The surface that this nanobody covered on its target, a DUF2442 domain-containing protein from Cyclobacterium, mixed oily patches with charged side chains. It ran from a basic stretch near the N-terminus, across a cluster of isoleucines, to a strand that offered its backbone for hydrogen bonding.

Target sequence: MSTLTDKKINRAKKVWFTEERLYVLLEDGREIGTPIEWFPKLRHASKEHLNNWRLIGGGIGIHWEGLDEDLSVNGLLK

Starting nanobody: QVQLQESGGGLVQAGGSLRLSCAASGSDGIIDQMGWYRQAPGKQREFVAISVGGVTDAAGSVKGRFTISRDNAKNTVYLQMNSLEPEDTAVYYCNVAYGGYLYWGQGTQVTVSA

Predicted structure:
Amino acid sequence: MSTLTDKKINRAKKVWFTEERLYVLLEDGREIGTPIEWFPKLRHASKEHLNNWRLIGGGIGIHWEGLDEDLSVNGLLK
Amino acid sequence: QVQLQESGGGLVQAGGSLRLSCAASGSDGIIDQMGWYRQAPGKQREFVAISVGGVTDAAGSVKGRFTISRDNAKNTVYLQMNSLEPEDTAVYYCNVAYGGYLYWGQGTQVTVSA
């Protein structure tokens, strides 16, 4: 069991949004929803900019082209 | 704002070794996730290695040749590169995660001659 460490390399597979949340599907099957309010560049972005994302390092991070926003996937799992 | 300073790049012949360093400053606490990426001319930036606390991973193309390590007291990550090949030629970027965001260094050039 690996739960004694608080360190794990988590990778995202895809990202989507609702009006109030950023959602991320992880490779292990979990779906994580986070308030978009936590990320001002994302909160104030158009739908077109929000949908223009790509994965960094096979999903270690998420990059939004045009917003210059790079989020840590592990950072979302607090 | 987190600031990253890479060093250790250079020119080396095939079969040789280099050790890259990246020191992080400007954080209010310990930086727990640090890693290395690289970008060859005309290619996308690719993952090389990552350390999250005591857990590490490396790209298959460098496993067994490159070793990532860290010094938590100095917020510094290292990449020991052994058995270098011309295909390893690239700008190597340090990357850290802090405060939910990823931060990138300016990069250090590694050139491996045949």
């Amino acid at each position: 069991m690996s739960t004694l460490t608080d360190k794990k390399i988590n990778r995202a597979k895809k990202v989507w949004f609702t009006e109030e949340r950023l959602y991320v599907l992880l490779e292990d099957g979990r779906e994580i929803g986070t308030p978009i309010e936590w990320f001002p560049k994302l909160r104030h972005a158009s739908k077109e900019h929000l949908n223009n994302w790509r994965l960094i390092g096979g999903g270690i991070g998420i990059h939004w082209e045009g917003l210059d926003e790079d989020l840590s996937v592990n950072g979302l799992l607090k | 704002q987190v600031q990253l300073q890479e060093s250790g790049g250079g020119l080396v012949q095939a079969g040789g070794s280099l050790r890259l360093s990246c020191a992080a400053s400007g954080s209010d606490g310990i930086i727990d996730q640090m890693g290395w990426y690289r970008q060859a001319p005309g290619k996308q930036r690719e993952f090389v290695a990552i350390s999250v606390g005591g857990v590490t991973d490396a790209a298959g193309s460098v496993k067994g040749r490159f070793t990532i390590s860290r010094d938590n007291a100095k917020n510094t990550v290292y990449l020991q590169m052994n058995s270098l090949e011309p295909e390893d030629t690239a700008v190597y970027y340090c990357n850290v995660a802090y405060g939910g965001y990823l931060y990138w260094g300016q990069g250090t050039q590694v050139t491996v001659s045949a």

The binder's CDR1 and CDR2 loops met the target's Lys7, Ile9 and Arg11, its framework lay against the target's Ile56 and Ile60, and CDR3 followed the target strand from Glu69 to Ser72. Residues are numbered sequentially along each chain, without an antibody numbering scheme, and every change is to the binder. All structures and binding effects described here were predicted, and none was measured.

## Design 1: position 55

Val55→Met was predicted to be very harmful. In the starting design, which served as the running best, this CDR2 valine packed against the target's Lys7 and Ile9. With methionine, the binder could not be placed reliably. A compact side chain may suit this spot better than a long, flexible one.

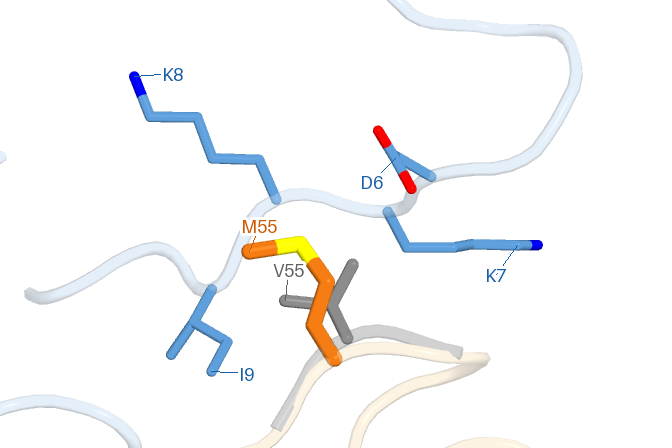
Val55→Met near the target's Lys7 and Ile9, with the old side chain in gray, the new one in orange and target residues in blue. Dashes in these pictures mark polar contacts in a single prediction; the description keeps to bonds found in a majority of the models.

## Design 2: positions 55 and 101

With Val55→Tyr + Tyr101→Asn, the modelled interface deteriorated. The pair put a bulky ring in the valine's place and removed the CDR3 ring that had rested on the target's Phe39, Glu69 and Leu71. Either could have cost packing, but the binding mode was too uncertain to tell.

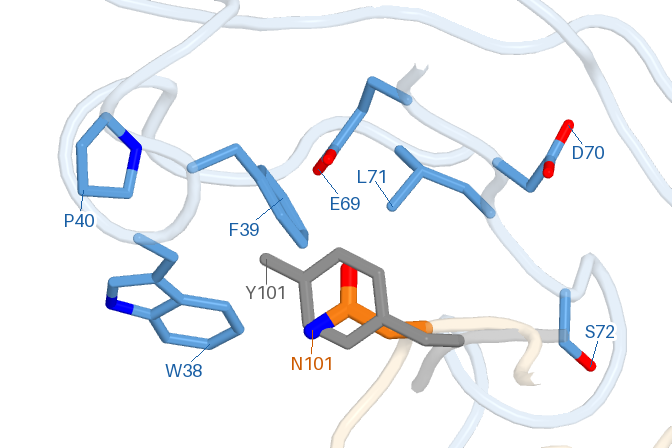
Tyr101→Asn beside the target's Phe39, Glu69 and Leu71.

## Design 3: positions 33, 53 and 57

The predicted effect of Gln33→Ala + Gly53→Pro + Asp57→Glu was strongly negative. The binder's Gln33 had hydrogen-bonded to the target's Asn74, Gly53 had grazed its Lys7, and Asp57 had formed a salt bridge with its Arg11. Alanine cannot make that hydrogen bond, and proline restricts the backbone. With three changes and no dependable structure, the cause stayed open.

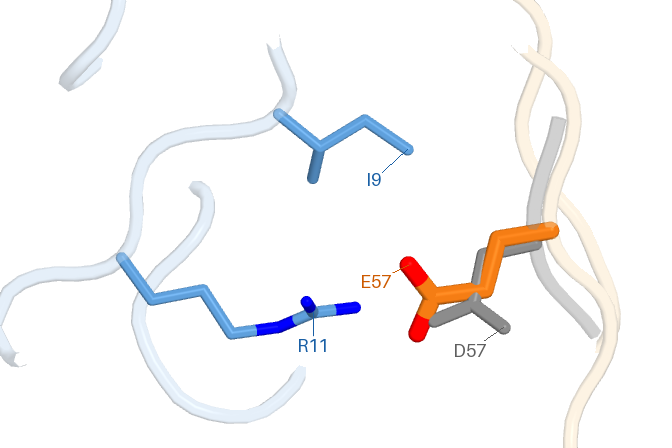
Asp57→Glu near the target's Ile9 and Arg11, with the variant laid onto the earlier design's pose.

## Design 4: position 50

Ile50→Tyr made the modelled interface deteriorate sharply. The CDR2 isoleucine had packed against two of the target's own, Ile9 and Ile60. No convincing complex emerged with tyrosine, whose broad ring and polar tip may fit poorly in this aliphatic cluster.

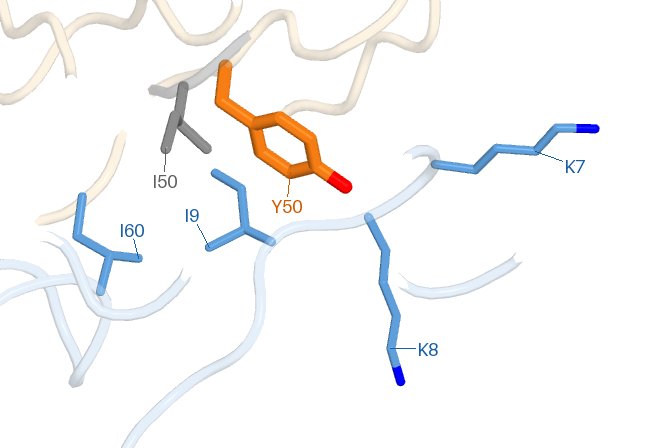
Ile50→Tyr with the target's Ile9 and Ile60.

## Design 5: position 33

Gln33→Ile was predicted to be harmful, and left the binder's placement in doubt. Isoleucine has no side-chain amide to maintain the hydrogen bond to the target's Asn74. Losing that bond with nothing to replace it is a possible explanation.

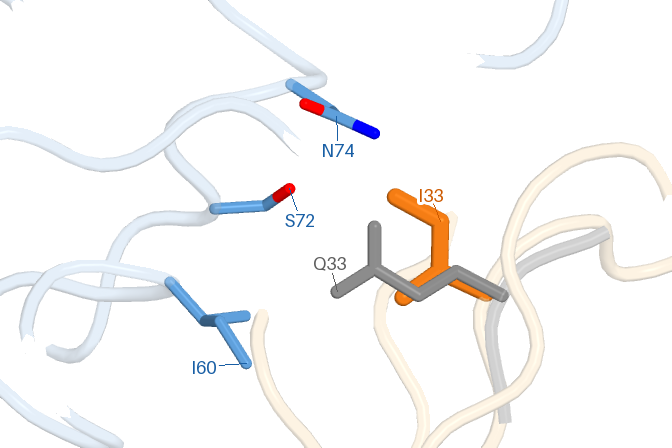
Gln33→Ile near the target's Ile60, Ser72 and Asn74, overlaid on the earlier design's pose.

## Design 6: positions 32 and 50

For Asp32→Trp + Ile50→Thr, the predicted effect was heavily negative. Tryptophan removed the charge behind a salt bridge to the target's Lys7, while threonine offered the target's Ile9 and Ile60 a smaller, more polar partner. The complex was poorly defined, and the two effects could not be separated.

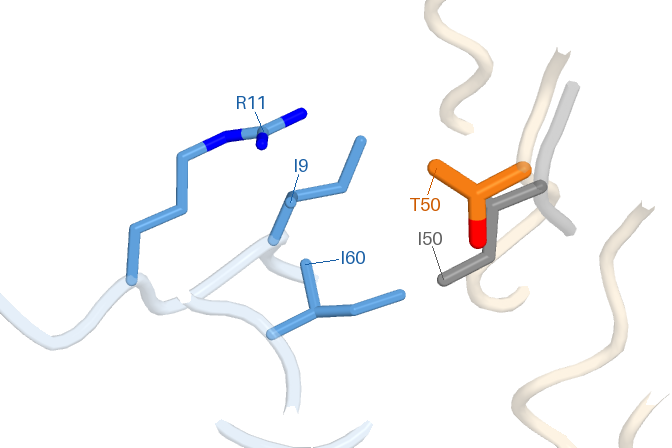
Ile50→Thr among the target's Ile9, Arg11 and Ile60.

## Design 7: position 55

Val55→Trp was predicted to be very harmful. The valine's contacts with the target's Lys7 and Ile9 gave way to an unresolved binding mode. Methionine, tyrosine and tryptophan had now all appeared here in poorer designs, suggesting that extra bulk was hard to accommodate.

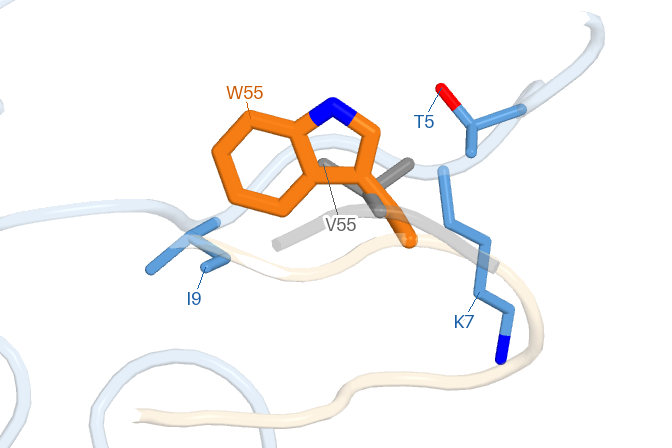
Val55→Trp near the target's Thr5, Lys7 and Ile9.

## Design 8: position 102

The modelled interface deteriorated badly with Leu102→Arg. This CDR3 leucine had made a backbone hydrogen bond with the target's Asp70 and packed on its Leu71 and Ser72. An arginine might seem a natural partner for the aspartate, but no trustworthy arrangement was found. The site probably favors nonpolar packing over a charged group.

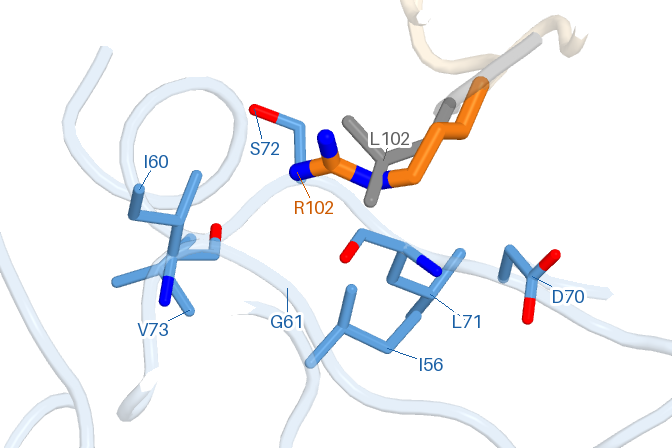
Leu102→Arg near the target's Asp70, Leu71 and Ser72, superimposed on the earlier design's pose.

## Design 9: position 53

Gly53→Arg had a negative predicted effect. The glycine had only brushed the target's Lys7, so there was little direct contact to lose. A long, positive side chain near that lysine could bring crowding or repulsion, although the structure was too uncertain to show either.

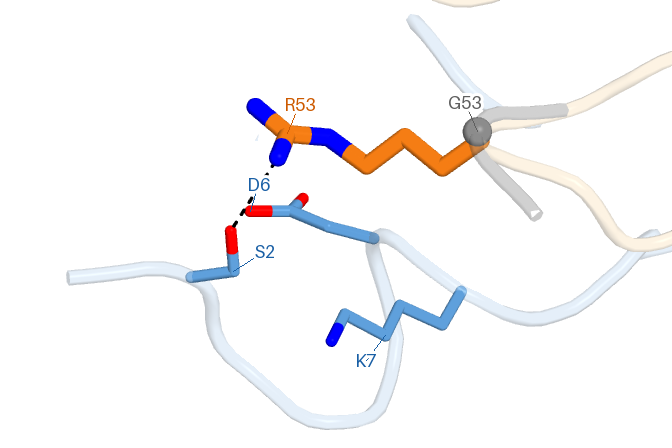
Gly53→Arg near the target's Ser2, Asp6 and Lys7.

## Design 10: position 32

On its own, Asp32→Tyr was predicted to be very harmful. The aspartate had both packed against the target's Lys7 and paired with its charge, and without it the binder found no clear position. Together with the earlier tryptophan, this suggested that an aromatic ring was a poor substitute for the acid.

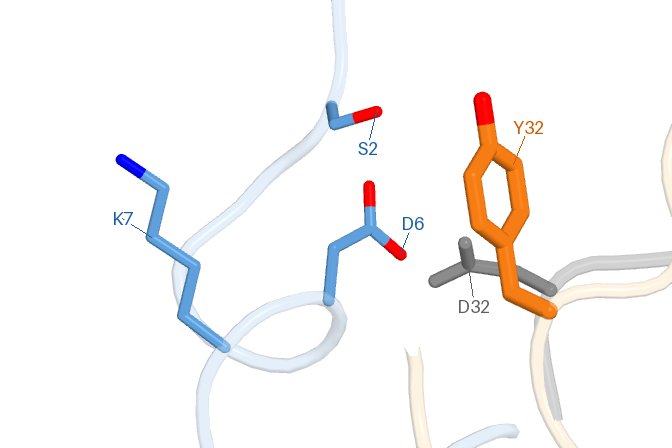
Asp32→Tyr near the target's Ser2, Asp6 and Lys7.

## Design 11: positions 53, 55 and 56

Under Gly53→Asn + Val55→Pro + Thr56→Ser, the modelled interface deteriorated severely. Of these binder residues, Val55 had done the real packing, with Gly53 and Thr56 just skimming the target's Lys7 and Ile9, respectively. Proline may have reshaped CDR2, but the unreliable structure could not single out any change.

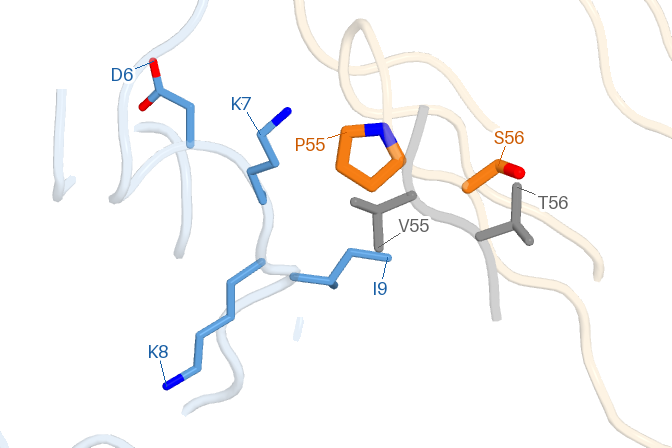
Val55→Pro and Thr56→Ser beside the target's Lys7, Lys8 and Ile9.

## Design 12: position 50

Ile50→Leu was predicted to be harmful. Leucine matches isoleucine in size and oiliness but branches one carbon farther out, and even this left the docking ambiguous. Packing against the target's Ile9 and Ile60 seemed to depend on shape as well as hydrophobicity.

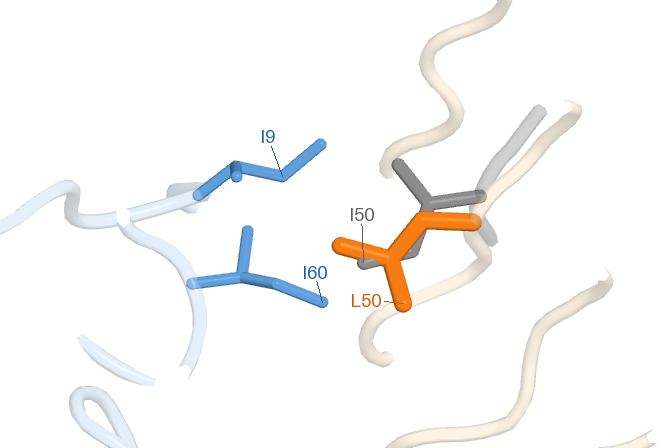
Ile50→Leu with the target's Ile9 and Ile60.

## Design 13: positions 53 and 100

With Gly53→Ala + Gly100→Lys, the modelled interface improved greatly, and both changes were carried into a new running best. The binder's Gly100 had offered only a backbone hydrogen bond to the target's Ser72. Lysine kept it, packed on the target's Trp38 and Phe39, and added a hydrogen bond to the backbone of its Gly75. Lysine suits such a site because its hydrocarbon stem can lie against rings while its tip reaches a polar partner.

The binder's Ala53 only grazed the target's Asp6 and Lys7, and some packing by binder residues Phe47, Ile50 and Val52 was lost. The contacts pointed to the lysine as the main contributor, but neither change was tried alone.

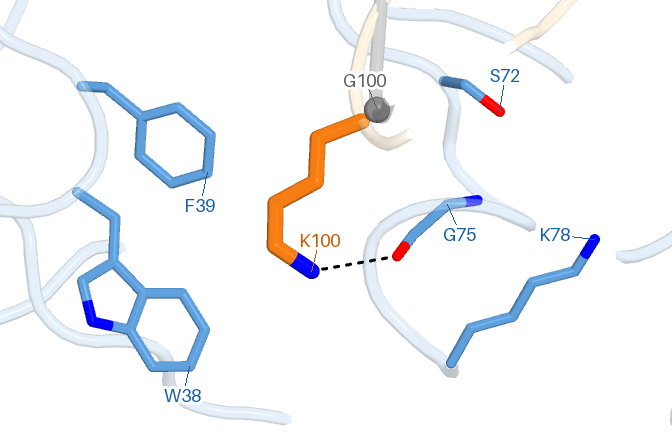
Gly100→Lys with the target's Trp38, Phe39, Ser72 and Gly75.

## Design 14: positions 101 and 102

Against the new running best, Tyr101→Ile + Leu102→Glu had a strongly negative predicted effect. At position 101, isoleucine still touched the target's Phe39 but no longer its Leu71. At 102, glutamate kept the backbone hydrogen bond to the target's Asp70, but lost the leucine's packing on the target's Ile56 and set one negative charge beside another.

Elsewhere, the binder's Gln33 traded the target's Asn74 for Ser72, its Asp32 paired with the target's Lys78, and its Phe47 regained the target's Ile60. Thinner CDR3 packing and repulsion from Asp70 probably outweighed those gains.

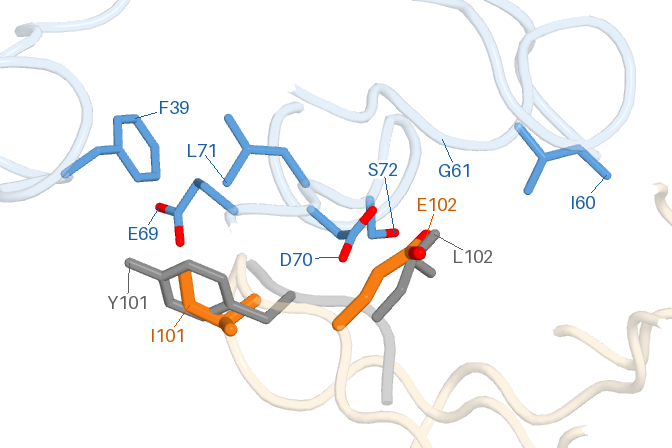
Tyr101→Ile and Leu102→Glu with the target's Phe39, Asp70 and Leu71.

## Design 15: positions 33, 57 and 99

Gln33→Arg + Asp57→Tyr + Gly99→Asp was predicted to be very harmful. The changes replaced the hydrogen-bond partner of the target's Asn74, removed the acid paired with its Arg11, and added charge where glycine had lightly touched its Ser72 and Gly75. No credible complex was obtained to show which mattered most.

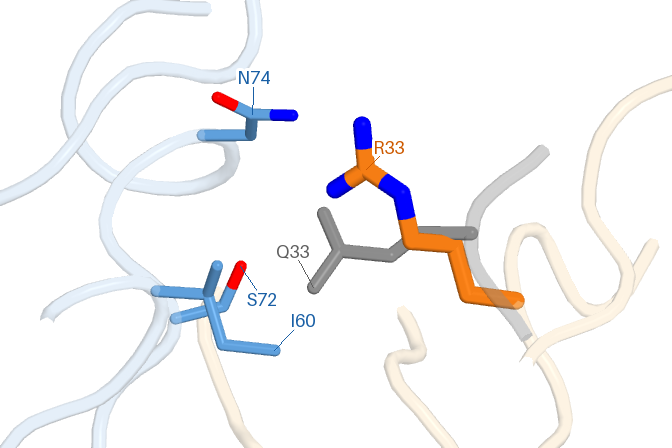
Gln33→Arg near the target's Ile60, Ser72 and Asn74.

## Design 16: position 101

Tyr101→Gln caused the modelled interface to deteriorate steeply. Glutamine made a hydrogen bond to the target's Glu69 but gave up the tyrosine's packing on its Phe39 and Leu71. One polar contact, which must compete with water, was apparently poor compensation for a ring covering two hydrophobic side chains.

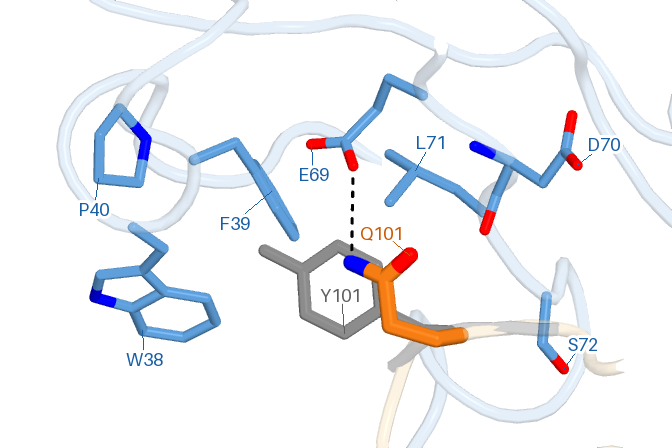
Tyr101→Gln with the target's Phe39, Glu69 and Leu71.

## Design 17: position 57

The predicted effect of Asp57→Glu was positive, and it joined the running best. Glutamate preserved the salt bridge to the target's Arg11 and, being one carbon longer, also packed on its Ile9. The binder's Phe47 recovered contact with the target's Ile60, while its Val55 lost touch with Ile9. The same change had been part of design 3, a reminder that a poor combination says little about each of its members.

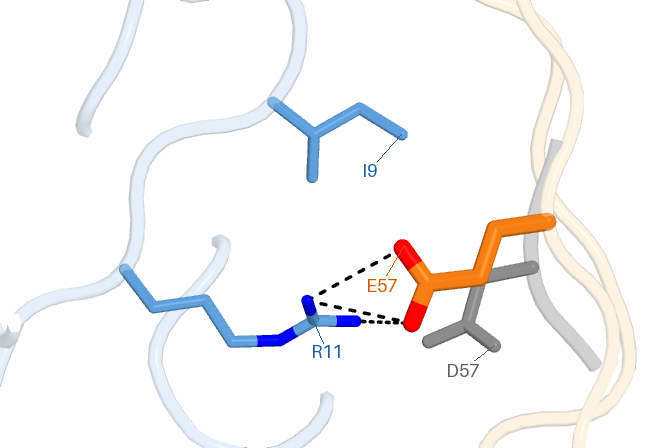
Asp57→Glu with the target's Ile9 and Arg11.

## Design 18: positions 28, 33 and 97

Asp28→Thr + Gln33→Leu + Ala97→Asp was predicted to be helpful, and all three changes were kept. Binder position 28 made no lasting contact before or after. Leu33 gave up the glutamine's hydrogen bond and only brushed the target. At position 97, where alanine had scarcely reached the target's Ser72, aspartate packed against that serine and hydrogen-bonded to both it and Asn74.

The binder's Asp32 also gained a hydrogen bond to the target's Asn74 and packing on its Lys78. The binder's Val55 returned to the target's Ile9, while its Leu102 left the target's Ile56. New partners for Asn74 may explain why losing Gln33 was tolerated here and not in design 5, though no change was isolated.

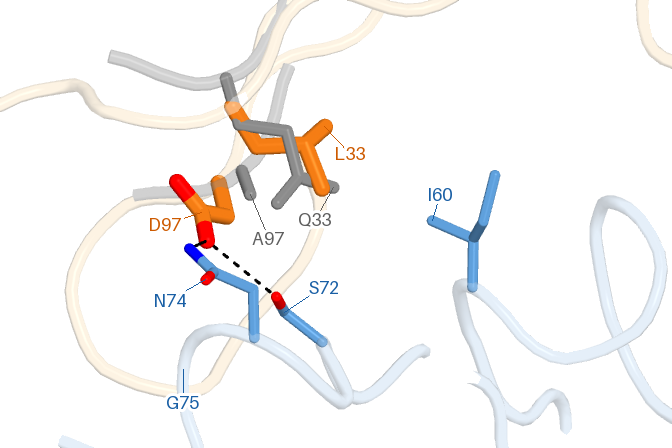
Ala97→Asp and Gln33→Leu with the target's Ile60, Ser72 and Asn74.

## What this target wants

Design 18 was the best overall, with a confidently modelled interface and far better predicted binding than the start. It carried Asp28→Thr + Gln33→Leu + Gly53→Ala + Asp57→Glu + Ala97→Asp + Gly100→Lys.

Final nanobody: QVQLQESGGGLVQAGGSLRLSCAASGSTGIIDLMGWYRQAPGKQREFVAISVAGVTEAAGSVKGRFTISRDNAKNTVYLQMNSLEPEDTAVYYCNVDYGKYLYWGQGTQVTVSA

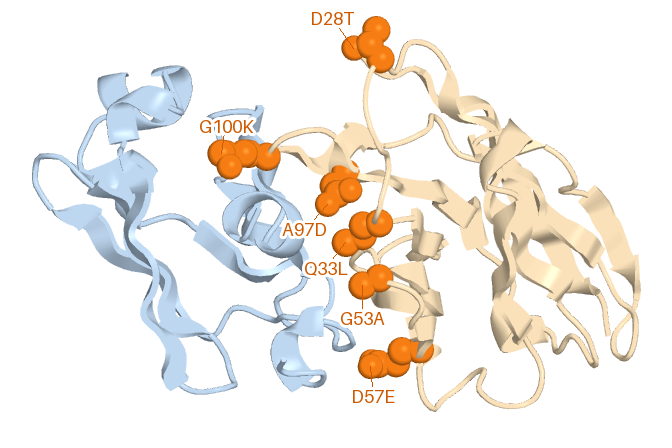
The final complex, with the target in pale blue, the binder in pale orange and side chains that differ from the start as orange spheres.

The predictions favor a CDR3 that bonds backbone to backbone with the target's Asp70 and Ser72 while covering the hydrophobic residues nearby. In the best design, that meant lysine at binder position 100 against the target's Trp38, Phe39 and Leu76, tyrosine at 101 over its Phe39 and Leu71, and leucine at 102.

Around the target's Ile9 and Ile60, they favor closely fitted aliphatic side chains, notably the binder's Ile50 and Val55. The framework's Tyr37, Phe47 and Trp104, never varied, covered the target's Ile56 and Ile60. Binder acids supplied much of the polar network: Glu57 for the target's Arg11, Asp97 for its Ser72 and Asn74, and Asp32 for its Asn74 and Lys78.

The predictions disfavor extra bulk at binder position 55, a different shape at 50, an aromatic ring at 32, loss of the ring at 101, and either charge at 102. They also argue against leaving the target's Asn74 without a hydrogen-bond partner.